The target is a putative restriction endonuclease domain-containing protein from Gammaproteobacteria, possibly just one domain of it. The site takes in its N-terminal strand, a nearby helix, and adjoining strands and loops.

Target sequence: MPIVKHNVKLSVEEYLEGEQHSDIRHEYERGEVVAMVGASRNHGRIAGNVFVTLHQHLAETPCDVFMSDMKVHVDDCFFYPDVVVGCDAEDNHDFYLERPVLIVEVLSETTAHRDRTVKRLAYQSIPTLQEYLLLEQDRPRAELYRRGQPGWDLAIHGPGEQIQLASIDLALAVDELYRGVRFKPEG

Starting minibinder, 69 residues: RDERGEGDTILRFALRFPDAGSDNPDDNTAILIVYESEDGEFLVEPFLVRNPSLYPDARRQAVEYLRAQ

Folding the sequences together gives this model.
Amino acid sequence: MPIVKHNVKLSVEEYLEGEQHSDIRHEYERGEVVAMVGASRNHGRIAGNVFVTLHQHLAETPCDVFMSDMKVHVDDCFFYPDVVVGCDAEDNHDFYLERPVLIVEVLSETTAHRDRTVKRLAYQSIPTLQEYLLLEQDRPRAELYRRGQPGWDLAIHGPGEQIQLASIDLALAVDELYRGVRFKPEG
Amino acid sequence: RDERGEGDTILRFALRFPDAGSDNPDDNTAILIVYESEDGEFLVEPFLVRNPSLYPDARRQAVEYLRAQ
């Protein structure tokens, strides 16, 4: 009988093959897989507001915008950002991007630490990436990381403010990203 | 589906079953991902099973291993 091994690492090829036929999505980080949990109503509303705005803005440009199901490949990692923009016609694999210019994540309690640490550092290593936008779902607050010369700058935006997305030449109103979002009263 | 909220994910690991005599060793690959449900039961996902005839035995061995922990 075969000997069972546990906590083993998957190759990139094993991950991509398994992921293609899986009923749920998994992120991959250097041999390890993490199943993605479902999104809240607020998460879906905010991500949808972002996608609609970016899709409309980019409609007559060479840029593509994807929501939820497009992986980003960086190093030996595959992540599923909530919204991602790519503007390179030669970056055309059916199931992942390698040269995004903008990545947007809507934070949840379970993902916020990873989105601000492991995933942020990985995304910032992508040479084409110009901006990484993090949106809280429990209050109208945005964290924008922008590639500088050198390093990265962080700007924080709240209600009534605009987020300048230089990568795609767009000013986003924070209030528009949170349109229709209900925040629970603190008890 | 983008949810695994049923039976919260407490443990995630891959189980690999080495070569079981196929002329192509890759055909003997069975990688299962295990989740612990909120009622303490284990849910087993066949993440990559290139030879489906291996799955019942692989699943049984995974469950037996987890119960021994």

All structures here are models, and every effect on binding is a computed estimate that no experiment has tested. Each round mutates the incumbent, the best binder so far.

Q: What comes of valine in place of Leu15 and glutamate in place of Arg16? Leu15 rests against target Val4, and Arg16 forms a salt bridge with target Glu14.

A: The pair is predicted to stabilize the complex greatly and is carried forward. Val15 only grazes the target, while Glu16 makes a backbone hydrogen bond with target Ile3 and a salt bridge with target Lys5. An acid probably suits that lysine better than arginine does, and valine favors strands, but their contributions cannot be separated.

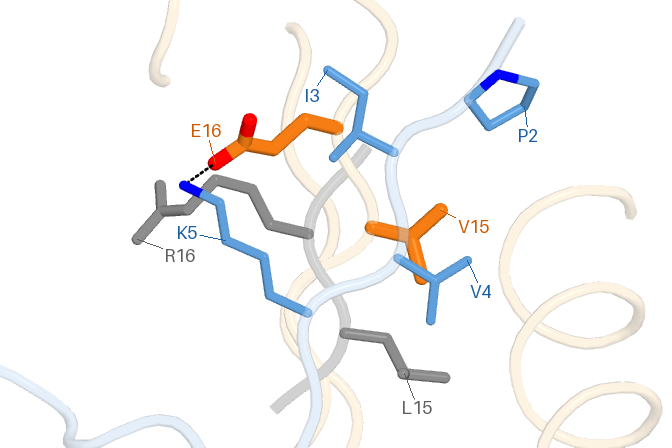
Valine in place of Leu15 and glutamate in place of Arg16 near target Pro2 to Lys5, with old side chains gray, new ones orange and target residues blue. Dashes in these pictures mark polar contacts in a single prediction; some don't hold up in repeat predictions, and the text doesn't count them.

Q: How does isoleucine fare in place of Arg12, which hydrogen-bonds with target Asn7 and Val8 and touches target Leu10 and Glu32?

A: It is predicted to stabilize the complex and joins the incumbent. Ile12 keeps the backbone pairing and nestles against target Val8 and Leu10, a nonpolar patch that likely prefers a branched hydrocarbon to a charge.

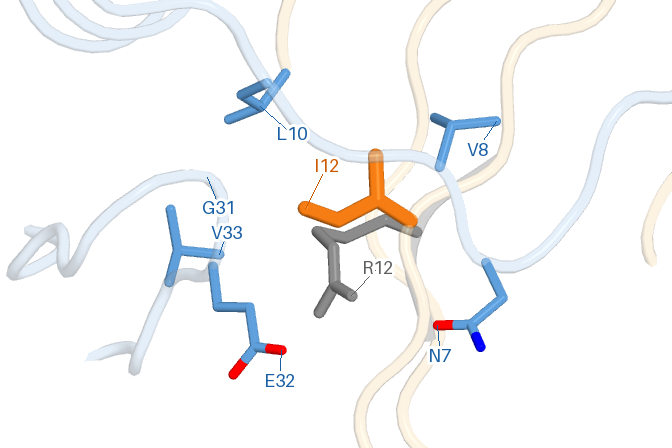
Isoleucine in place of Arg12, near target Asn7, Val8, Leu10 and Glu32.

Q: What about alanine in place of Arg1, which touches target Met36 and His43, pairs with target Asp82 and lies near the like-charged target Arg25?

A: Predicted stability hardly moves, so the incumbent stays. Ala1 hydrogen-bonds through its backbone to target His43, Asp82 and Glu105. Losing a repulsion may offset losing a salt bridge.

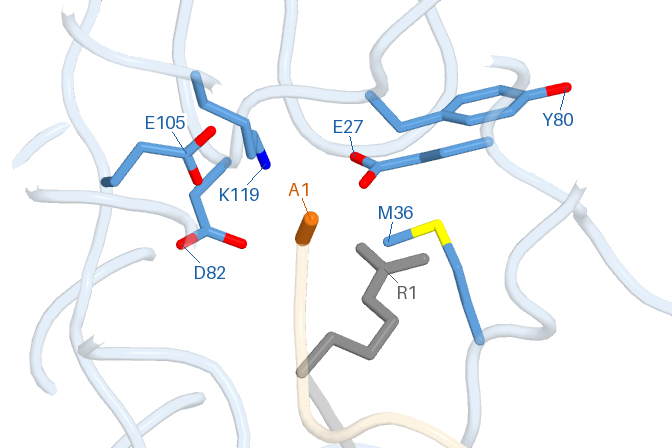
Alanine in place of Arg1, near target Met36, Asp82 and Glu105.

Q: What follows from alanine in place of Ile12 and tyrosine in place of Val15? Ile12 covers target Val8 and Leu10, while Val15 brushes target Pro2 to Val4.

A: These mutations are predicted to destabilize the complex greatly and are dropped. Tyr15 reaches target Val4, but Ala12 retains only backbone bonds. Lost packing, added bulk or both could be responsible.

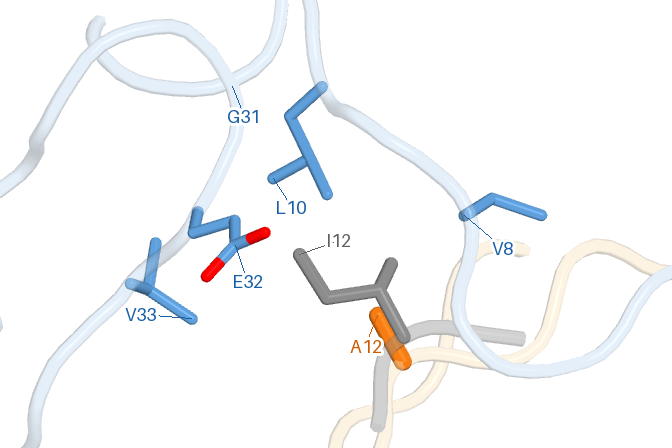
Alanine in place of Ile12, near target Val8 and Leu10.

Q: And valine in place of that same Ile12, with isoleucine in place of Pro18, a loop residue skimming target Met1 and Ile3?

A: The prediction is a destabilized complex, and neither is kept. Val12 packs against target Leu10 but no longer Val8, and Ile18 meets target Ile3. Thinner packing or a loop loosened by losing proline might explain it.

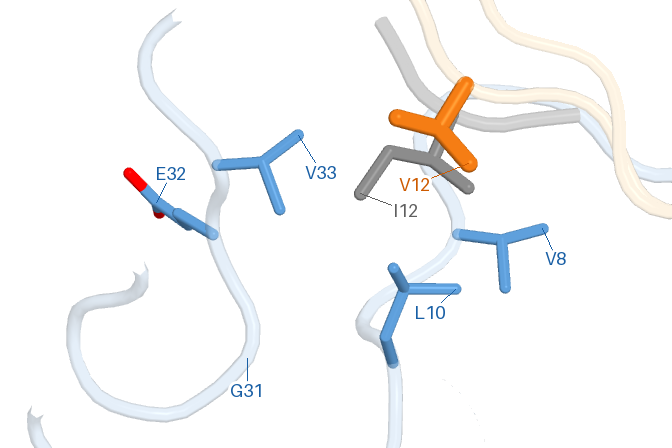
Valine in place of Ile12, near target Val8 and Leu10.

Q: What does methionine do in place of Ile31, which contacts target Leu10 and Glu14 from the second strand?

A: It leaves predicted stability about level and is not adopted. Met31 only grazes those residues and target Val8, suggesting that a snug fit here is dispensable.

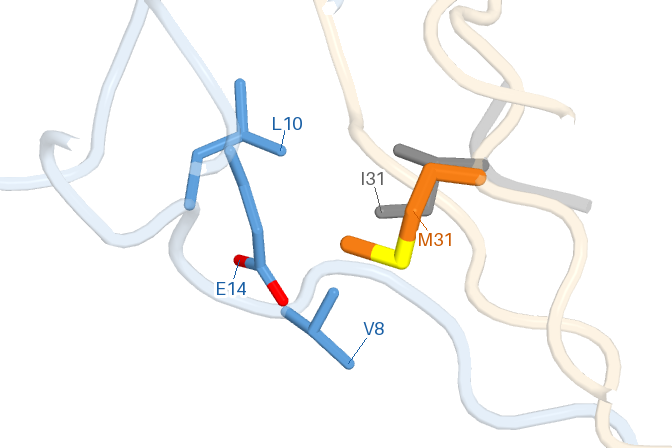
Methionine in place of Ile31, near target Val8, Leu10 and Glu14.

Q: How about methionine in place of Glu16 and tyrosine in place of Leu48? Glu16 pairs with target Lys5, and Leu48 lies on the target helix at Glu14, Glu17 and Gly18.

A: A large destabilization is predicted, so both are discarded. Met16 touches target Ile3 and Lys5 without a salt bridge, and Tyr48 misses target Gly18. The ring may fit the helix poorly, though the lost charge could contribute.

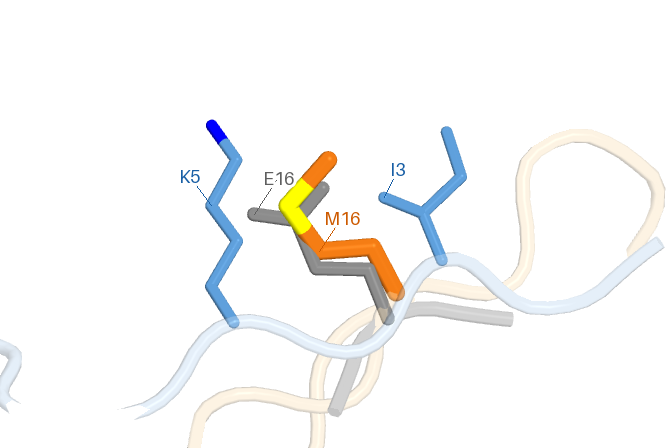
Methionine in place of Glu16, near target Ile3 and Lys5.

Q: What happens with tyrosine in place of Val15, which skims the target's first strand, and valine in place of Glu16, the partner of target Lys5?

A: Together they are predicted to destabilize the complex sharply, and the incumbent stands. Tyr15 touches target Val4 and hydrogen-bonds to target His6, while Val16 loses the lysine. Both Tyr15 variants fare badly, which casts suspicion on its bulk without isolating it.

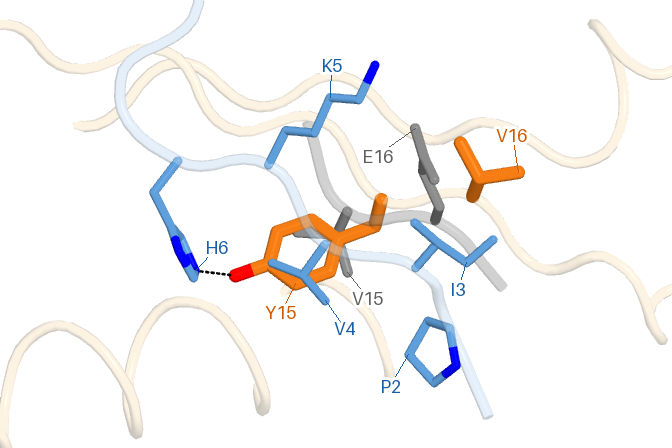
Tyrosine in place of Val15 and valine in place of Glu16, near target Val4, Lys5 and His6.

Q: What is the effect of lysine in place of Arg50, a loop residue salt-bridged to target Glu17?

A: Essentially no change is predicted, and arginine stays. Lys50 forms the same bridge, so either positive side chain seems to serve.

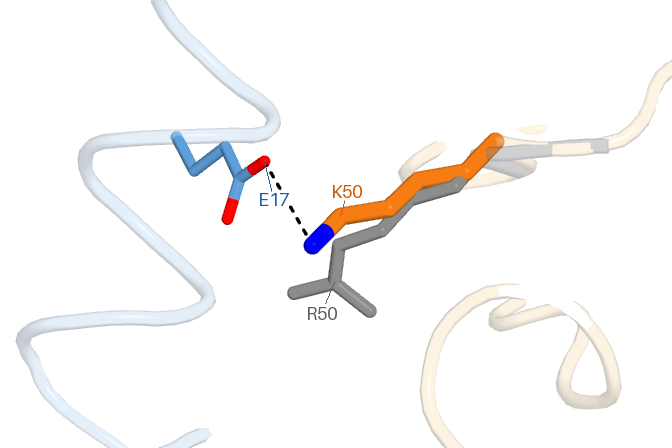
Lysine in place of Arg50, near target Glu17.

Q: What of histidine in place of Asp2 and alanine in place of Arg4? Asp2 hydrogen-bonds to target Val37, Ser108 and Thr110, and Arg4 lies along target Ala35 and Val37.

A: The modelled complex is about as stable as before, and neither is retained. His2 has no lasting contact and Ala4 just brushes target Val37, so the old loop contacts probably add little.

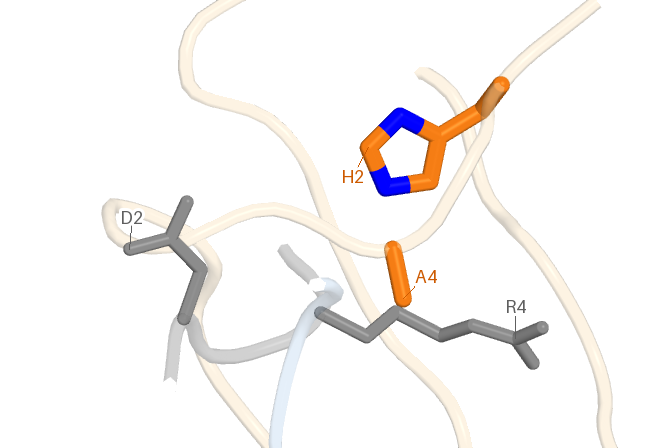
Histidine in place of Asp2 and alanine in place of Arg4, with no target residue near enough to draw.

Q: How do valine in place of Ile12 and lysine in place of Glu45 fare? Ile12 sits on target Val8 and Leu10, while Glu45 touches target Ile24 and hydrogen-bonds to target His26.

A: The predicted effect is neutral, leaving the incumbent unchanged. Val12 holds both nonpolar partners this time, and Lys45 trades target His26 for a salt bridge with target Asp23. Valine thus appears tolerable, at least in this pairing.

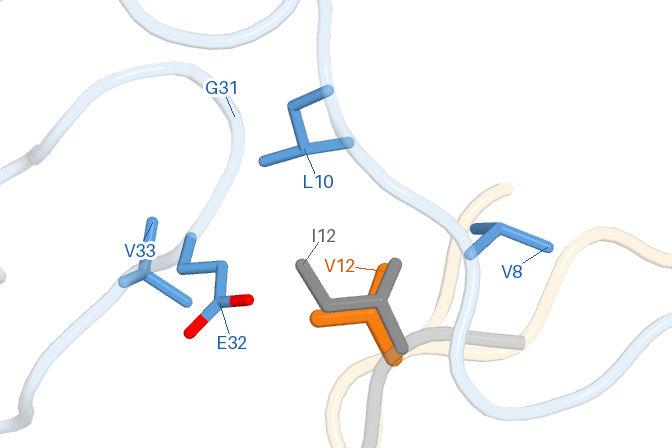
Valine in place of Ile12, beside target Val8 and Leu10.

Q: What results from proline in place of Arg4, which lies along target Ala35 and Val37, and histidine in place of Leu11, which touches target Asn7?

A: The two are predicted to stabilize the complex and enter the incumbent. Pro4 settles against target Ile24 and Ala35, while His11 packs with and hydrogen-bonds to target His6. A stiffer loop, the new polar contact or both may help.

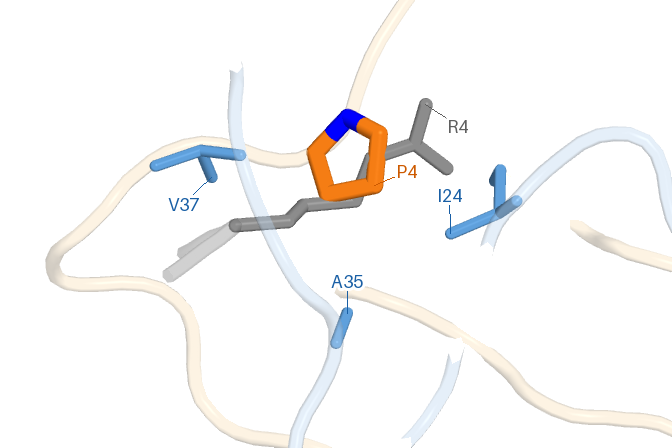
Proline in place of Arg4, near target Ile24, Ala35 and Val37.

Q: What about leucine in place of Glu16, salt-bridged to target Lys5, and tyrosine in place of Phe17, resting on target Pro2?

A: Predicted stability holds steady, and neither is kept. Tyr17 still meets the proline, and Leu16 lies against the lysine. The salt bridge therefore seems replaceable, perhaps by packing along the lysine's hydrocarbon stem.

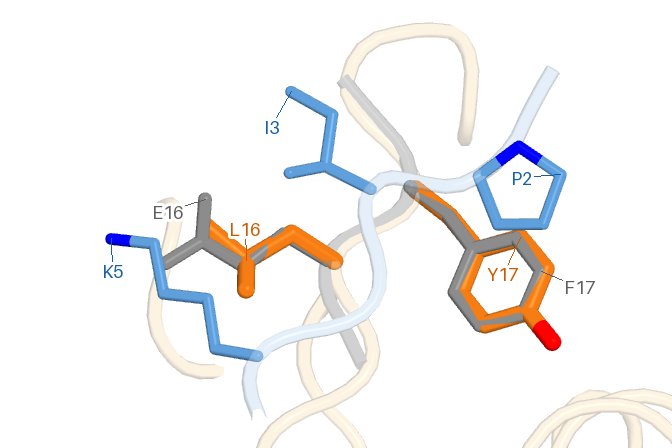
Leucine in place of Glu16 and tyrosine in place of Phe17, near target Pro2, Ile3 and Lys5.

Q: What comes of serine in place of Phe47 and isoleucine in place of Gln61? Phe47 contacts target Leu10, Tyr15, Gly18, Glu19 and His26, while Gln61, on the binder's helix, touches target Pro2 and Val4.

A: This pair is predicted to destabilize the complex and is dropped. Ser47 scarcely reaches target Leu10 and Gly18, and Ile61 keeps only target Pro2. Vacating the ring's pocket is a plausible cause, though not an isolated one.

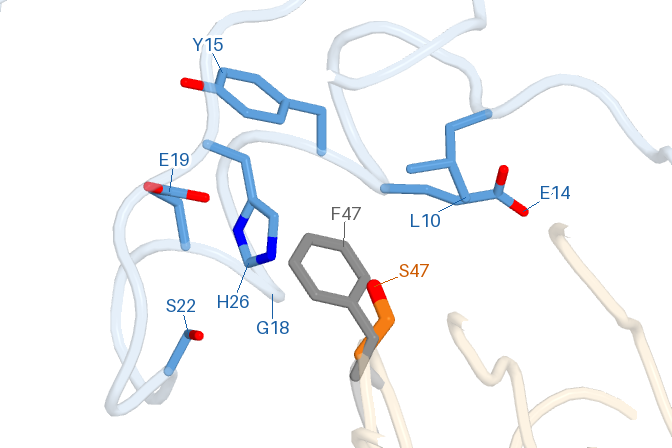
Serine in place of Phe47, near target Leu10, Tyr15, Gly18 and His26.

Q: And leucine alone in place of Phe47, in that same pocket?

A: It is predicted to destabilize the complex greatly, so phenylalanine stays. Leu47 touches target His26 and Val33 but loses the target helix, suggesting that spanning the pocket takes a broad ring. The contacts do not explain why the serine variant suffers less.

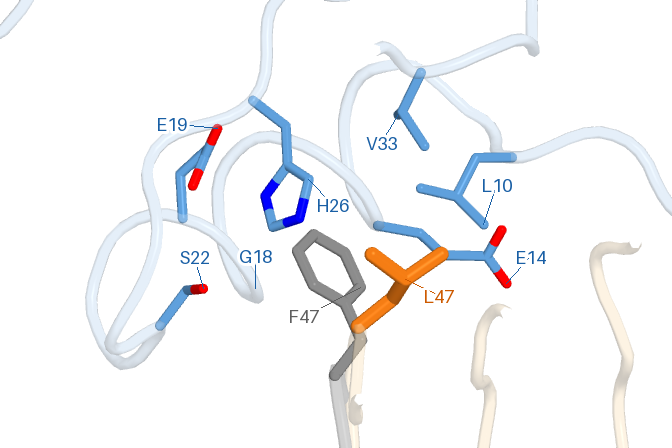
Leucine in place of Phe47, near target Leu10, Gly18, His26 and Val33.

Q: How does serine do in place of Glu6, a loop residue against target Val37 and Thr110?

A: Little difference is predicted, and glutamate remains. Ser6 keeps only the threonine contact, so the other is probably minor.

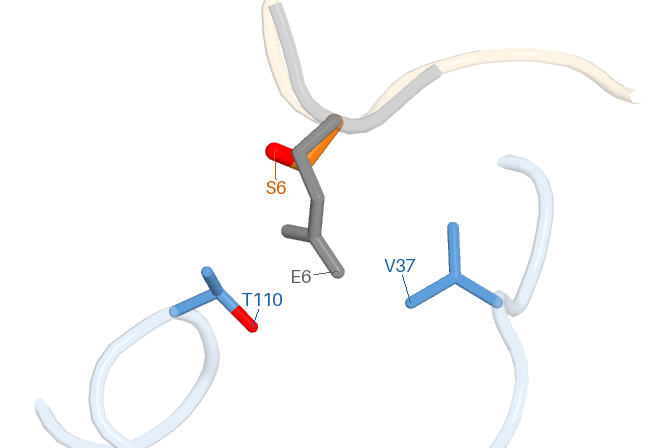
Serine in place of Glu6, near target Val37 and Thr110.

Q: What happens with serine in place of Phe13, which covers target Val4 and His6, and glycine in place of Val15, which skims the same strand?

A: Strong destabilization is predicted, and both are set aside. The new residues hardly reach the target, and binder His11 loses target His6. Removing the ring likely costs packing, and flexible glycine may weaken the binder's strand.

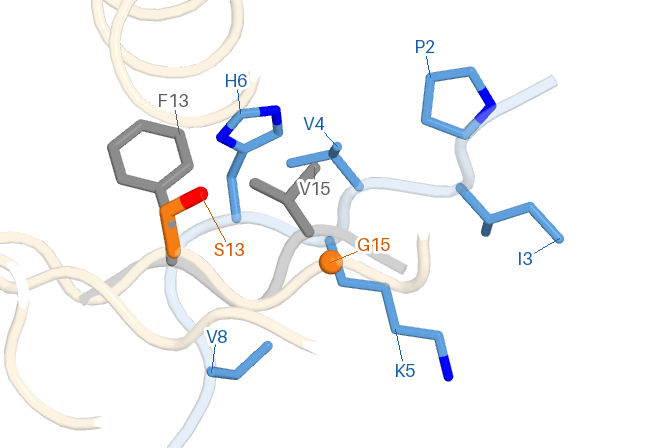
Serine in place of Phe13 and glycine in place of Val15, near target Ile3 to His6.

Q: What of alanine in place of Pro4, which meets target Ile24 and Ala35, and glutamine in place of Phe13, over target Val4 and His6?

A: They are predicted to destabilize the complex and are not kept. Ala4 makes no lasting contact, and Gln13 hydrogen-bonds to target His6 while binder His11 loses its bond there. That exchange apparently cannot repay the packing lost at the two positions.

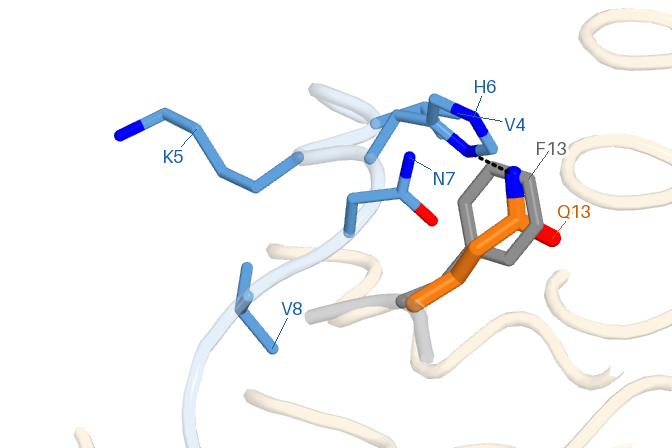
Glutamine in place of Phe13, near target Val4 and His6.

The best design overall carries Pro4, His11, Ile12, Val15 and Glu16. Its interface is confidently modelled, and its complex is predicted to be far more stable than the starting one.

Final sequence: RDEPGEGDTIHIFAVEFPDAGSDNPDDNTAILIVYESEDGEFLVEPFLVRNPSLYPDARRQAVEYLRAQ

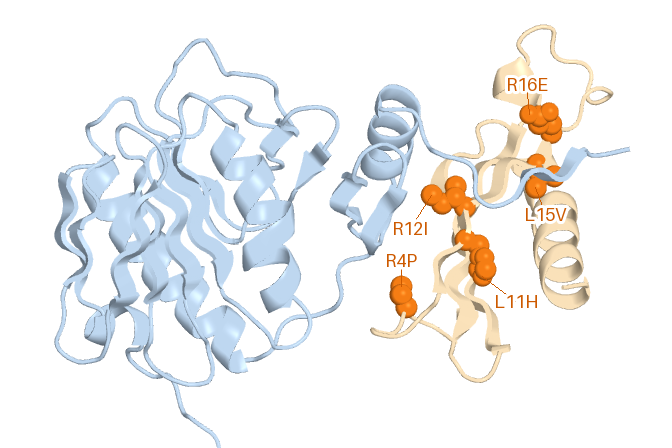
The whole final complex, with the target pale blue, the binder pale orange and side chains that differ from the start as orange spheres.

The predictions favor a binder whose first strand pairs backbone to backbone with the target's N-terminal stretch. Along it, they favor a branched nonpolar residue at 12 for target Val8 and Leu10, phenylalanine at 13 for target Val4 and His6, compact valine at 15, and glutamate or leucine at 16 beside target Lys5. Proline at 4 and histidine at 11 are favored together. Except for isoleucine at 12, these preferences rest on paired mutations.

Against the target helix, the clearest predicted need is phenylalanine at binder position 47, accompanied by leucine at 48 and either arginine or lysine at 50 for target Glu17. Binder positions 1, 2, 6 and 31 look tolerant. The predictions disfavor shrinking Phe47, and also the combinations that strip the ring from 13, cut 12 down to alanine, put tyrosine or glycine at 15, replace Pro18, or place tyrosine at 48.